The target is the N-terminal region of cytochrome c oxidase assembly protein PET191 from Cyclophyllidea.

Target sequence: MFDSKYRGICEDQKVELLLCLLKSDCCQKLRKIPRDCLKEENFPRECTIARHNFDRCRAEIVSTPCTLFP

Starting nanobody, numbered sequentially along its chain: QVKLEESGGGLVQAGGSLRLSCAASGRTFNIALMGWFRQTPGKERELVAAISRGGSIIHYADSVKGRFTISRDNAKSTVYLQMNSLKPEDTAVYYCAAVDYNNFGEYWGPGTQVTVSS

The predicted pose of the binder on its target:
Amino acid sequence: MFDSKYRGICEDQKVELLLCLLKSDCCQKLRKIPRDCLKEENFPRECTIARHNFDRCRAEIVSTPCTLFP
Amino acid sequence: QVKLEESGGGLVQAGGSLRLSCAASGRTFNIALMGWFRQTPGKERELVAAISRGGSIIHYADSVKGRFTISRDNAKSTVYLQMNSLKPEDTAVYYCAAVDYNNFGEYWGPGTQVTVSS
């Protein structure tokens, strides 16, 4: 079942990173999987912005519990 | 944990149409993205089309834009690739693939041959 738009809070950022990896030479020419392409030695430079967007979104989620108890 | 199975491949004349199906079973709620790759012998595999589990993000390779349409049927856990205006260059084994939301691993179907004759 593929029907929840908000199932993951950072889902759009995660999907954009996955698409960037799948389109890259890492996945298409070297035939690696996205998990392997996230490794520092394999990471496609063109995906740096997508990775930063995902990391930034995750950082916002992790910091939220601290703001509940000022 | 996820099993993918393609169907709908075959032999078709140039200009014709085929519709590929990819049925997913198992722990499909963890899939973030499903799509289609194609592989021609001696060439790099190519991402043809992909669709996010929410349906809001869709991608096509430039080589197939306007001719191929990816879609999904949530009730059947199935993704479709409608291939129109087929060219001999589209001849390949087409693989359904799915990417796990949590660990970015991949699942692959066994592939289905599409052959476009002139």

All structures and outcomes here come from computation, so each verdict reflects a predicted interface and no measured affinity.

The first candidate, L33V in the binder's CDR1, scores level with the starting design. Leucine rests against target L19, whereas the shorter valine meets V15 and L18 on the same helix. One hydrophobic contact appears to serve about as well as the other, and the starting design remains the incumbent.

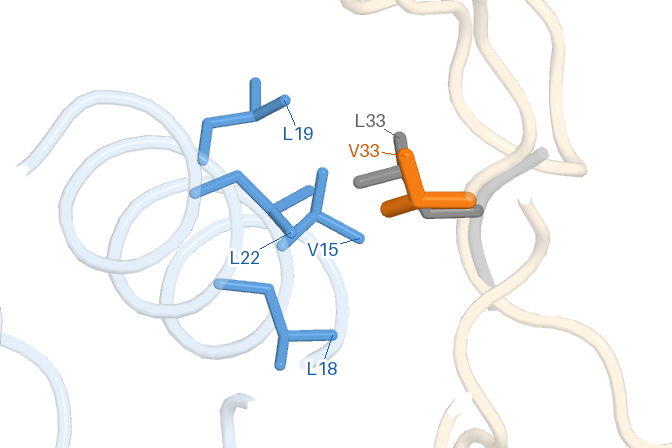
L33V beside target V15, L18, L19 and L22, with the old side chain gray, the new one orange and target residues blue. In every panel, a dashed line is a polar contact in that particular model; the description keeps to bonds found in a majority of the models.

R53F, in CDR2, is computed to be neutral. The arginine's salt bridge to target E11 disappears, and phenylalanine lies against target R7 instead. Hydrogen bonds also form from the backbone of binder F29 and I31 to R7, and from binder S56 to target D12. These may offset the lost charge pair. R53 stays.

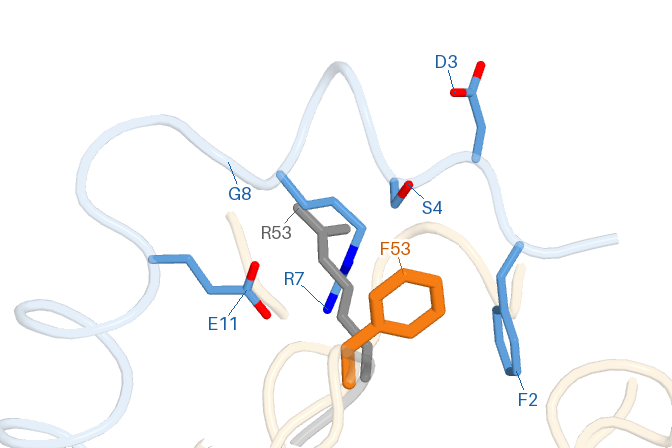
R53F with target R7, E11 and neighboring residues.

I57R, also in CDR2, is predicted to stabilize the complex. Isoleucine touches target D12, V15 and E16, a partly acidic patch where it has no charge to offer. Arginine keeps V15 and E16, reaches L19 and forms a salt bridge with E16. It probably suits the site because its long stem covers hydrophobic surface while its tip pairs with the acid. This candidate becomes the incumbent.

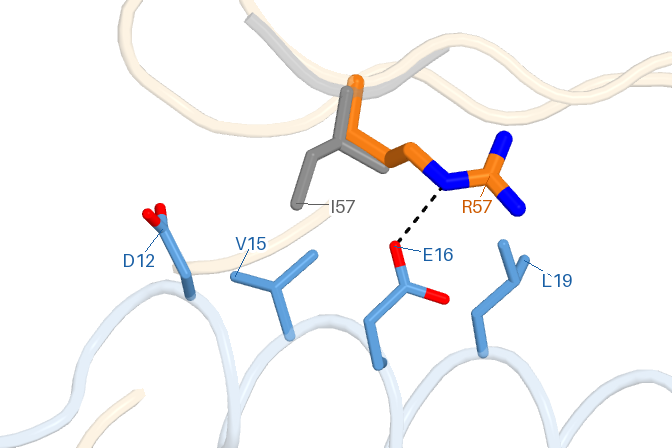
I57R with target D12, V15, E16 and L19.

The CDR3 substitution E106Y scores below the incumbent. Tyrosine keeps the glutamate's contacts with target I33 and P34 and adds L22, but binder V99 loses touch with P34, and binder R57 comes near the like-charged target K23. The rigid ring may gain its extra reach at its neighbors' expense. It is not retained.

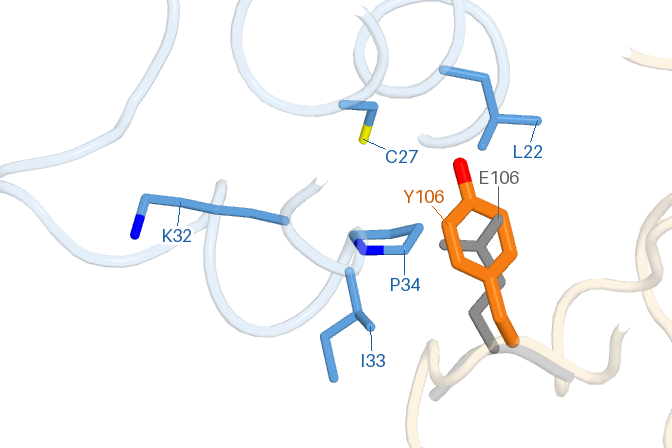
E106Y with target L22, I33, P34 and nearby residues.

F104W, in CDR3, is inferior by the score. Phenylalanine sits among target K14, L18, P34, R35 and L38, with a backbone hydrogen bond to R35. Tryptophan keeps that bond and extends to L17 and F54, but gives up P34, while binder R45 loses a backbone bond to target Q28. The larger ring may shift how the binder is seated, and F104 stays.

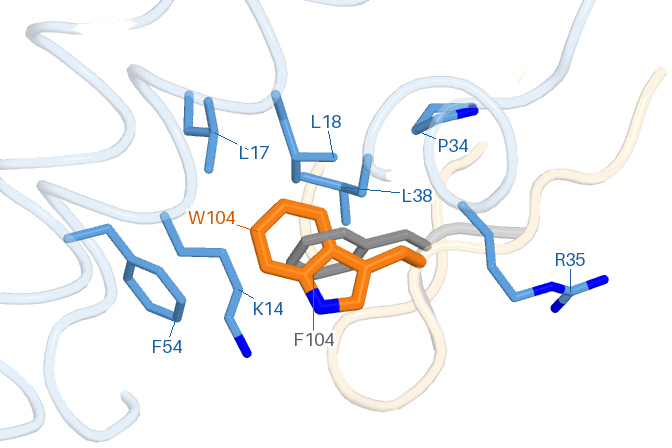
F104W with target K14, L17, L18, P34, R35, L38 and F54.

With Y101T in CDR3, the candidate scores above the incumbent and replaces it. Tyrosine lies across target G8, E11 and K14 and hydrogen-bonds to K14 through its backbone. Threonine gives up the ring's packing, keeps the backbone bond and adds a side-chain bond to K14. Binder F104 also reaches target F54. A short, well-placed hydroxyl seems more useful here than aromatic bulk.

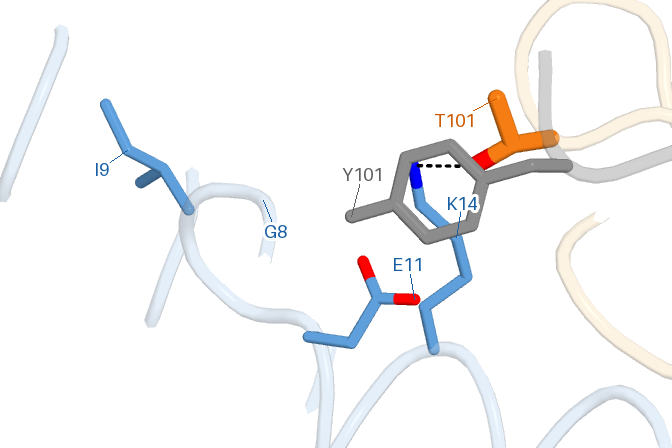
Y101T with target G8, I9, E11 and K14.

Combining I31L in CDR1 with T101D and F104W is computed to be strongly unfavorable. L31 loses the isoleucine's contact with target M1, and binder A24 and T28 lose their hold on the target's N-terminus. D101 exchanges the hydrogen bonds to target K14 for a salt bridge. W104 adds target L17 and L21 but loses the backbone bond to R35. Tryptophan is unfavorable alone, yet the larger drop cannot be assigned to any one substitution. None is kept.

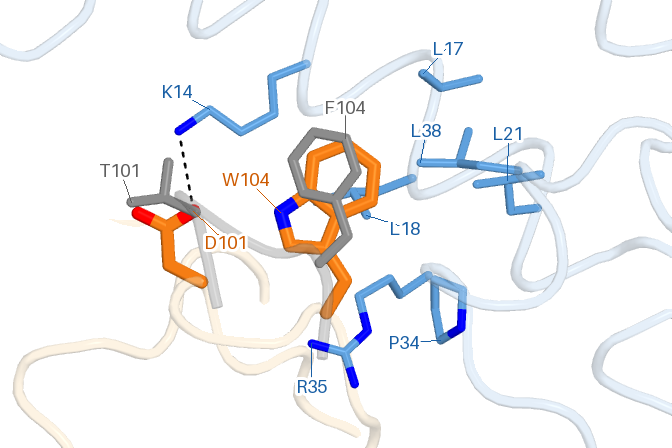
F104W and T101D with target K14, L17, L18, L21, P34, R35 and L38.

H59Y, in CDR2, leaves the score essentially unchanged. Both rings lie against target L19 and K23, and binder R57 loses some packing against target E16. The site appears to accept either ring, so the incumbent keeps its histidine.

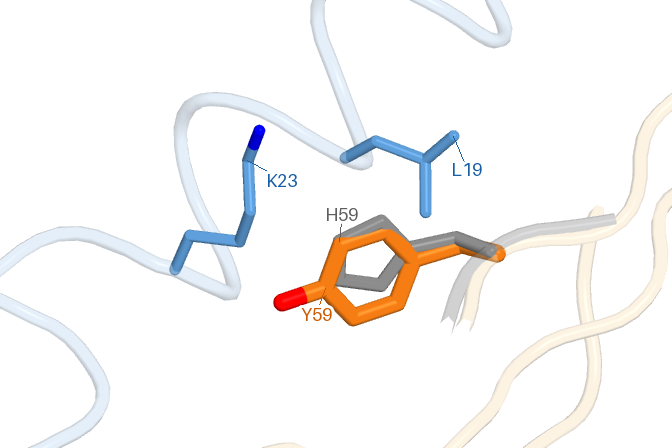
H59Y with target L19 and K23.

G105N, in CDR3, is predicted to destabilize the complex. Glycine only grazes target I33 and R35, whereas asparagine hydrogen-bonds to R35. Binder V99, however, loses target L22 and P34, and binder T28 loses F2, despite new contacts from binder I31, A32 and R53. In this setting the added bond may not repay the lost hydrophobic packing. The incumbent stands.

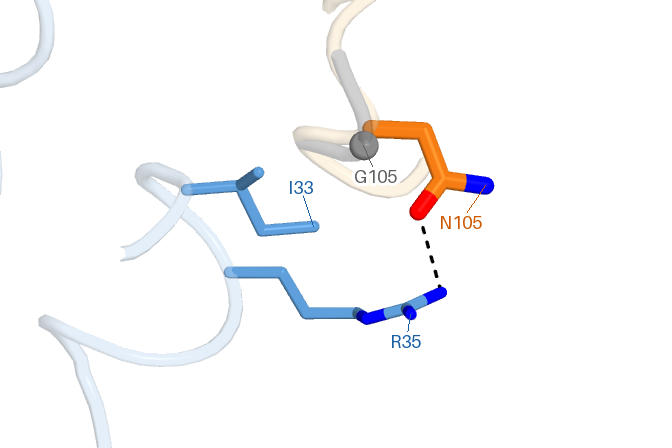
G105N with target I33 and R35.

The CDR2 candidate G54Y scores below the incumbent. Glycine makes only glancing contact with target M1 and S4. Tyrosine packs against R7 and E11, but binder A24 and T28 lose target F2, and the backbone bond from T28 to M1 goes too. A bulky side chain here plausibly displaces the target's N-terminal loop, and G54 stays.

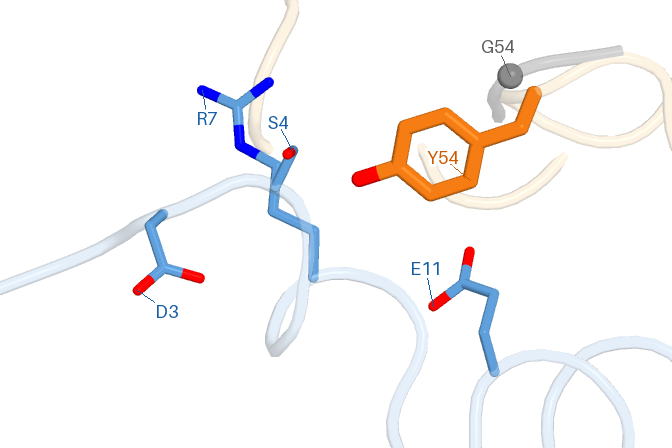
G54Y with target D3, S4, R7 and E11.

G54A and S56T in CDR2, together with F104Y, are inferior by the score. The two CDR2 positions remain at the fringe of the interface. Y104 keeps most of the phenylalanine's contacts but loses target F54, and binder R72 loses its bond to the backbone of target M1. A hydroxyl may be unwelcome in the largely hydrophobic pocket, though this candidate does not isolate that effect. All three are dropped.

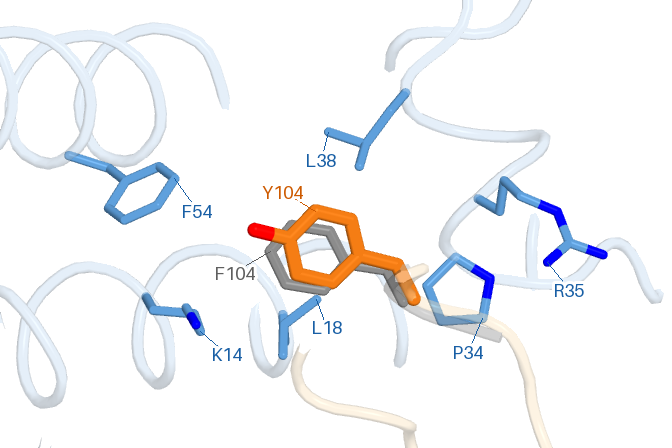
F104Y with target K14, L18, P34, R35, L38 and F54.

F29E in CDR1, combined with G105N and E106M, is computed to be favorable, and all three pass into the new incumbent. Position 29 has little target contact before or after. N105 again hydrogen-bonds to target R35, while M106 keeps I33 and P34 and adds L22. Binder L33 also gains target L18, although V99 loses P34. Since G105N alone is unfavorable, the gain appears to need at least one of the accompanying substitutions.

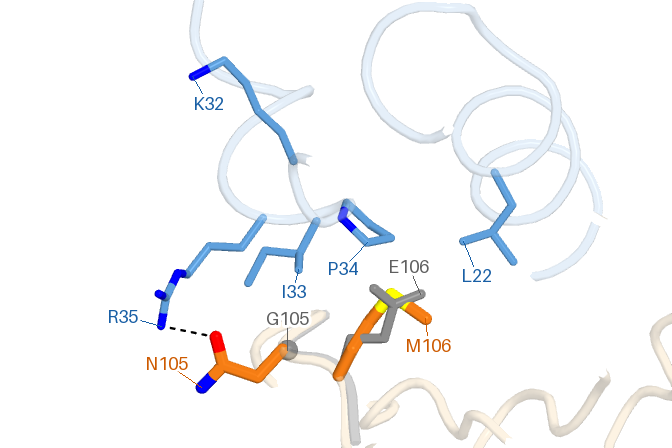
E106M and G105N with target L22, K32, I33, P34 and R35.

The reversion M106E scores far below the incumbent, so methionine stays. Glutamate still touches target I33 and P34 but no longer reaches L22, and binder T28 and R72 lose contacts at the target's N-terminus. This isolates M106 as important alongside E29 and N105. Tyrosine reaches the same target residues in an earlier design and is unfavorable, so contact with L22 alone does not explain it. Methionine's flexible, uncharged chain probably fits this hydrophobic surface better than either a ring or an acid.

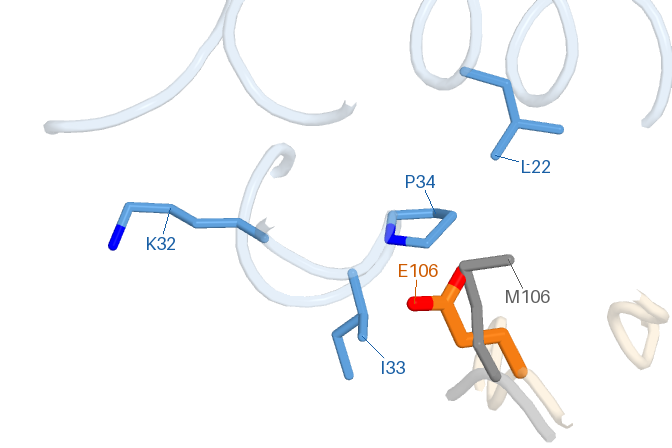
M106E with target L22, K32, I33 and P34.

I31R and L33V, with N103H in CDR3, are predicted to destabilize the complex greatly. R31 loses target M1 and finds no stable partner, and binder A24 and T28 again release the target's N-terminus. V33 keeps target L18 and L19, and position 103 only brushes R35 either way. L33V is neutral in the starting design, which makes I31R the more likely cause, though it is not tested alone. The incumbent is unchanged.

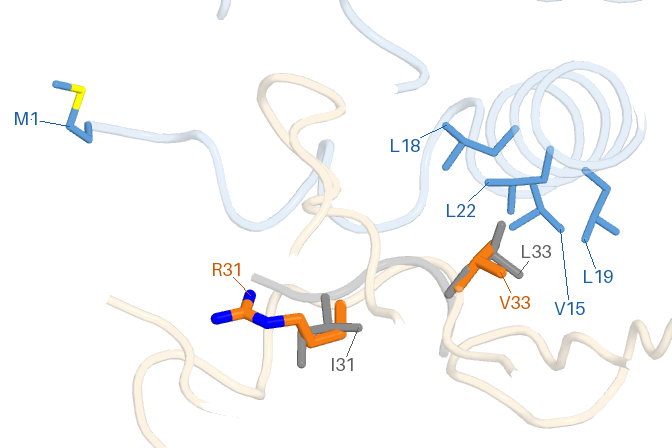
L33V and I31R with target M1, V15, L18, L19 and L22.

The candidate carrying I31N, R53Y and N105T is computed to be unfavorable. N31 leaves target M1, and binder A24, T28 and M34 also lose N-terminal contacts. Y53 lies against target R7, surrendering the arginine's packing on M1, hydrogen bond to Y6 and salt bridge to E11. T105 replaces the bond to target R35 with packing on I33 and R35. The loosened N-terminus is a plausible cause, but the effects cannot be separated, and none is carried forward.

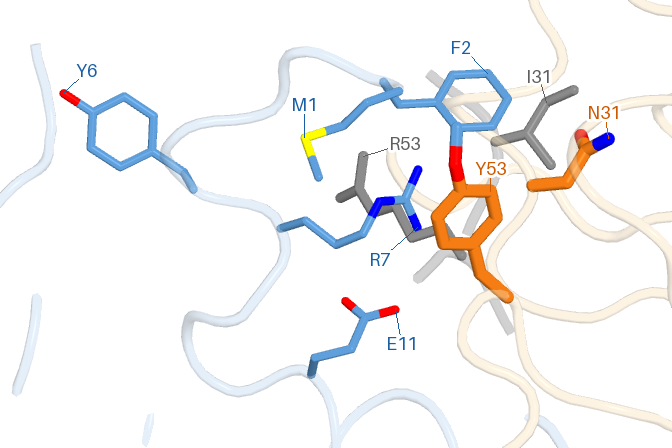
R53Y and I31N with target M1, F2, Y6, R7 and E11.

A32V in CDR1, with T101S and N105D, scores about the same as the incumbent. V32 packs against target E11, which alanine only skims. S101 preserves the threonine's hydrogen bonds to target K14, and D105 turns the bond to R35 into a salt bridge. Meanwhile binder L33 loses target L18 and V99 loses L22. The gains and losses may cancel, and the incumbent stays.

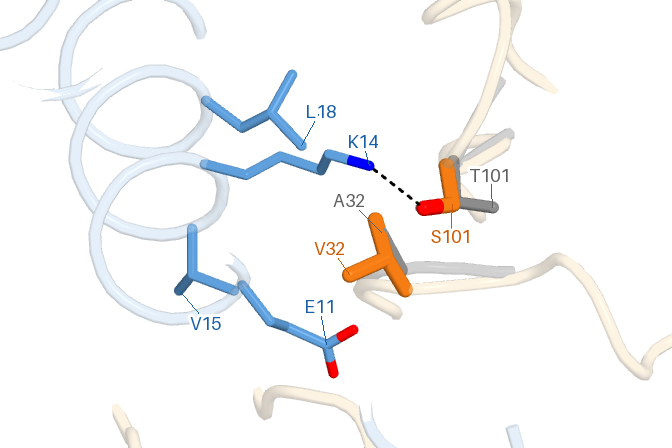
A32V and T101S with target E11, K14, V15 and L18.

The best design overall carries F29E, I57R, Y101T, G105N and E106M. It scores far above the starting design, and its interface is predicted with confidence.

Final sequence: QVKLEESGGGLVQAGGSLRLSCAASGRTENIALMGWFRQTPGKERELVAAISRGGSRIHYADSVKGRFTISRDNAKSTVYLQMNSLKPEDTAVYYCAAVDTNNFNMYWGPGTQVTVSS

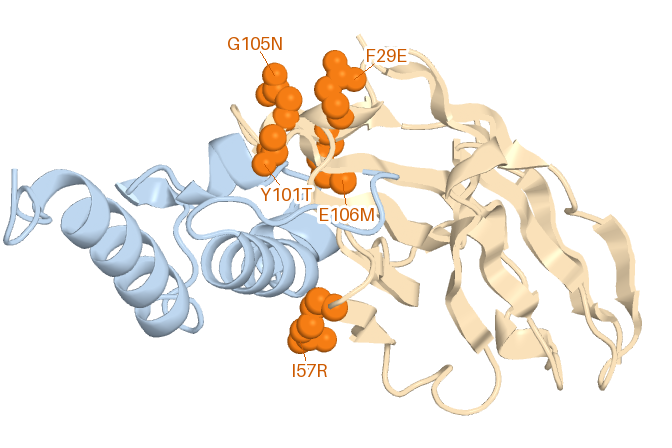
The final complex, with the target pale blue, the binder pale orange and the side chains that differ from the start as orange spheres.

The predictions favor a binder that covers the hydrophobic surface formed by target L18, L19, L22, I33, P34 and L38 with closely fitting side chains. Phenylalanine is preferred at binder position 104, with its backbone bonded to target R35, and methionine at 106. Binder L33, F37, L47 and V99 complete this cover, and framework residues Q39, K43, R45 and L47 hydrogen-bond to the target between C27 and K32.

Around that core, the predictions favor arginine at binder position 57 to pair with target E16, and a small hydroxyl side chain at 101 to bond with K14. Position 105 accommodates a polar partner for target R35, though asparagine appears in an improved design only with M106 and E29, and the contribution of E29 is unresolved. Positions 33, 53 and 59 each tolerate the alternative tested there alone.

The target's M1 and F2 also appear worth holding, through binder A24, T28, I31, M34 and nearby framework residues. Every candidate that replaces I31 loosens this grip and scores lower, although each carries other substitutions. The predictions argue against tyrosine at 54, tryptophan at 104, and tyrosine or glutamate at 106, and against adding a local contact at the cost of packing elsewhere.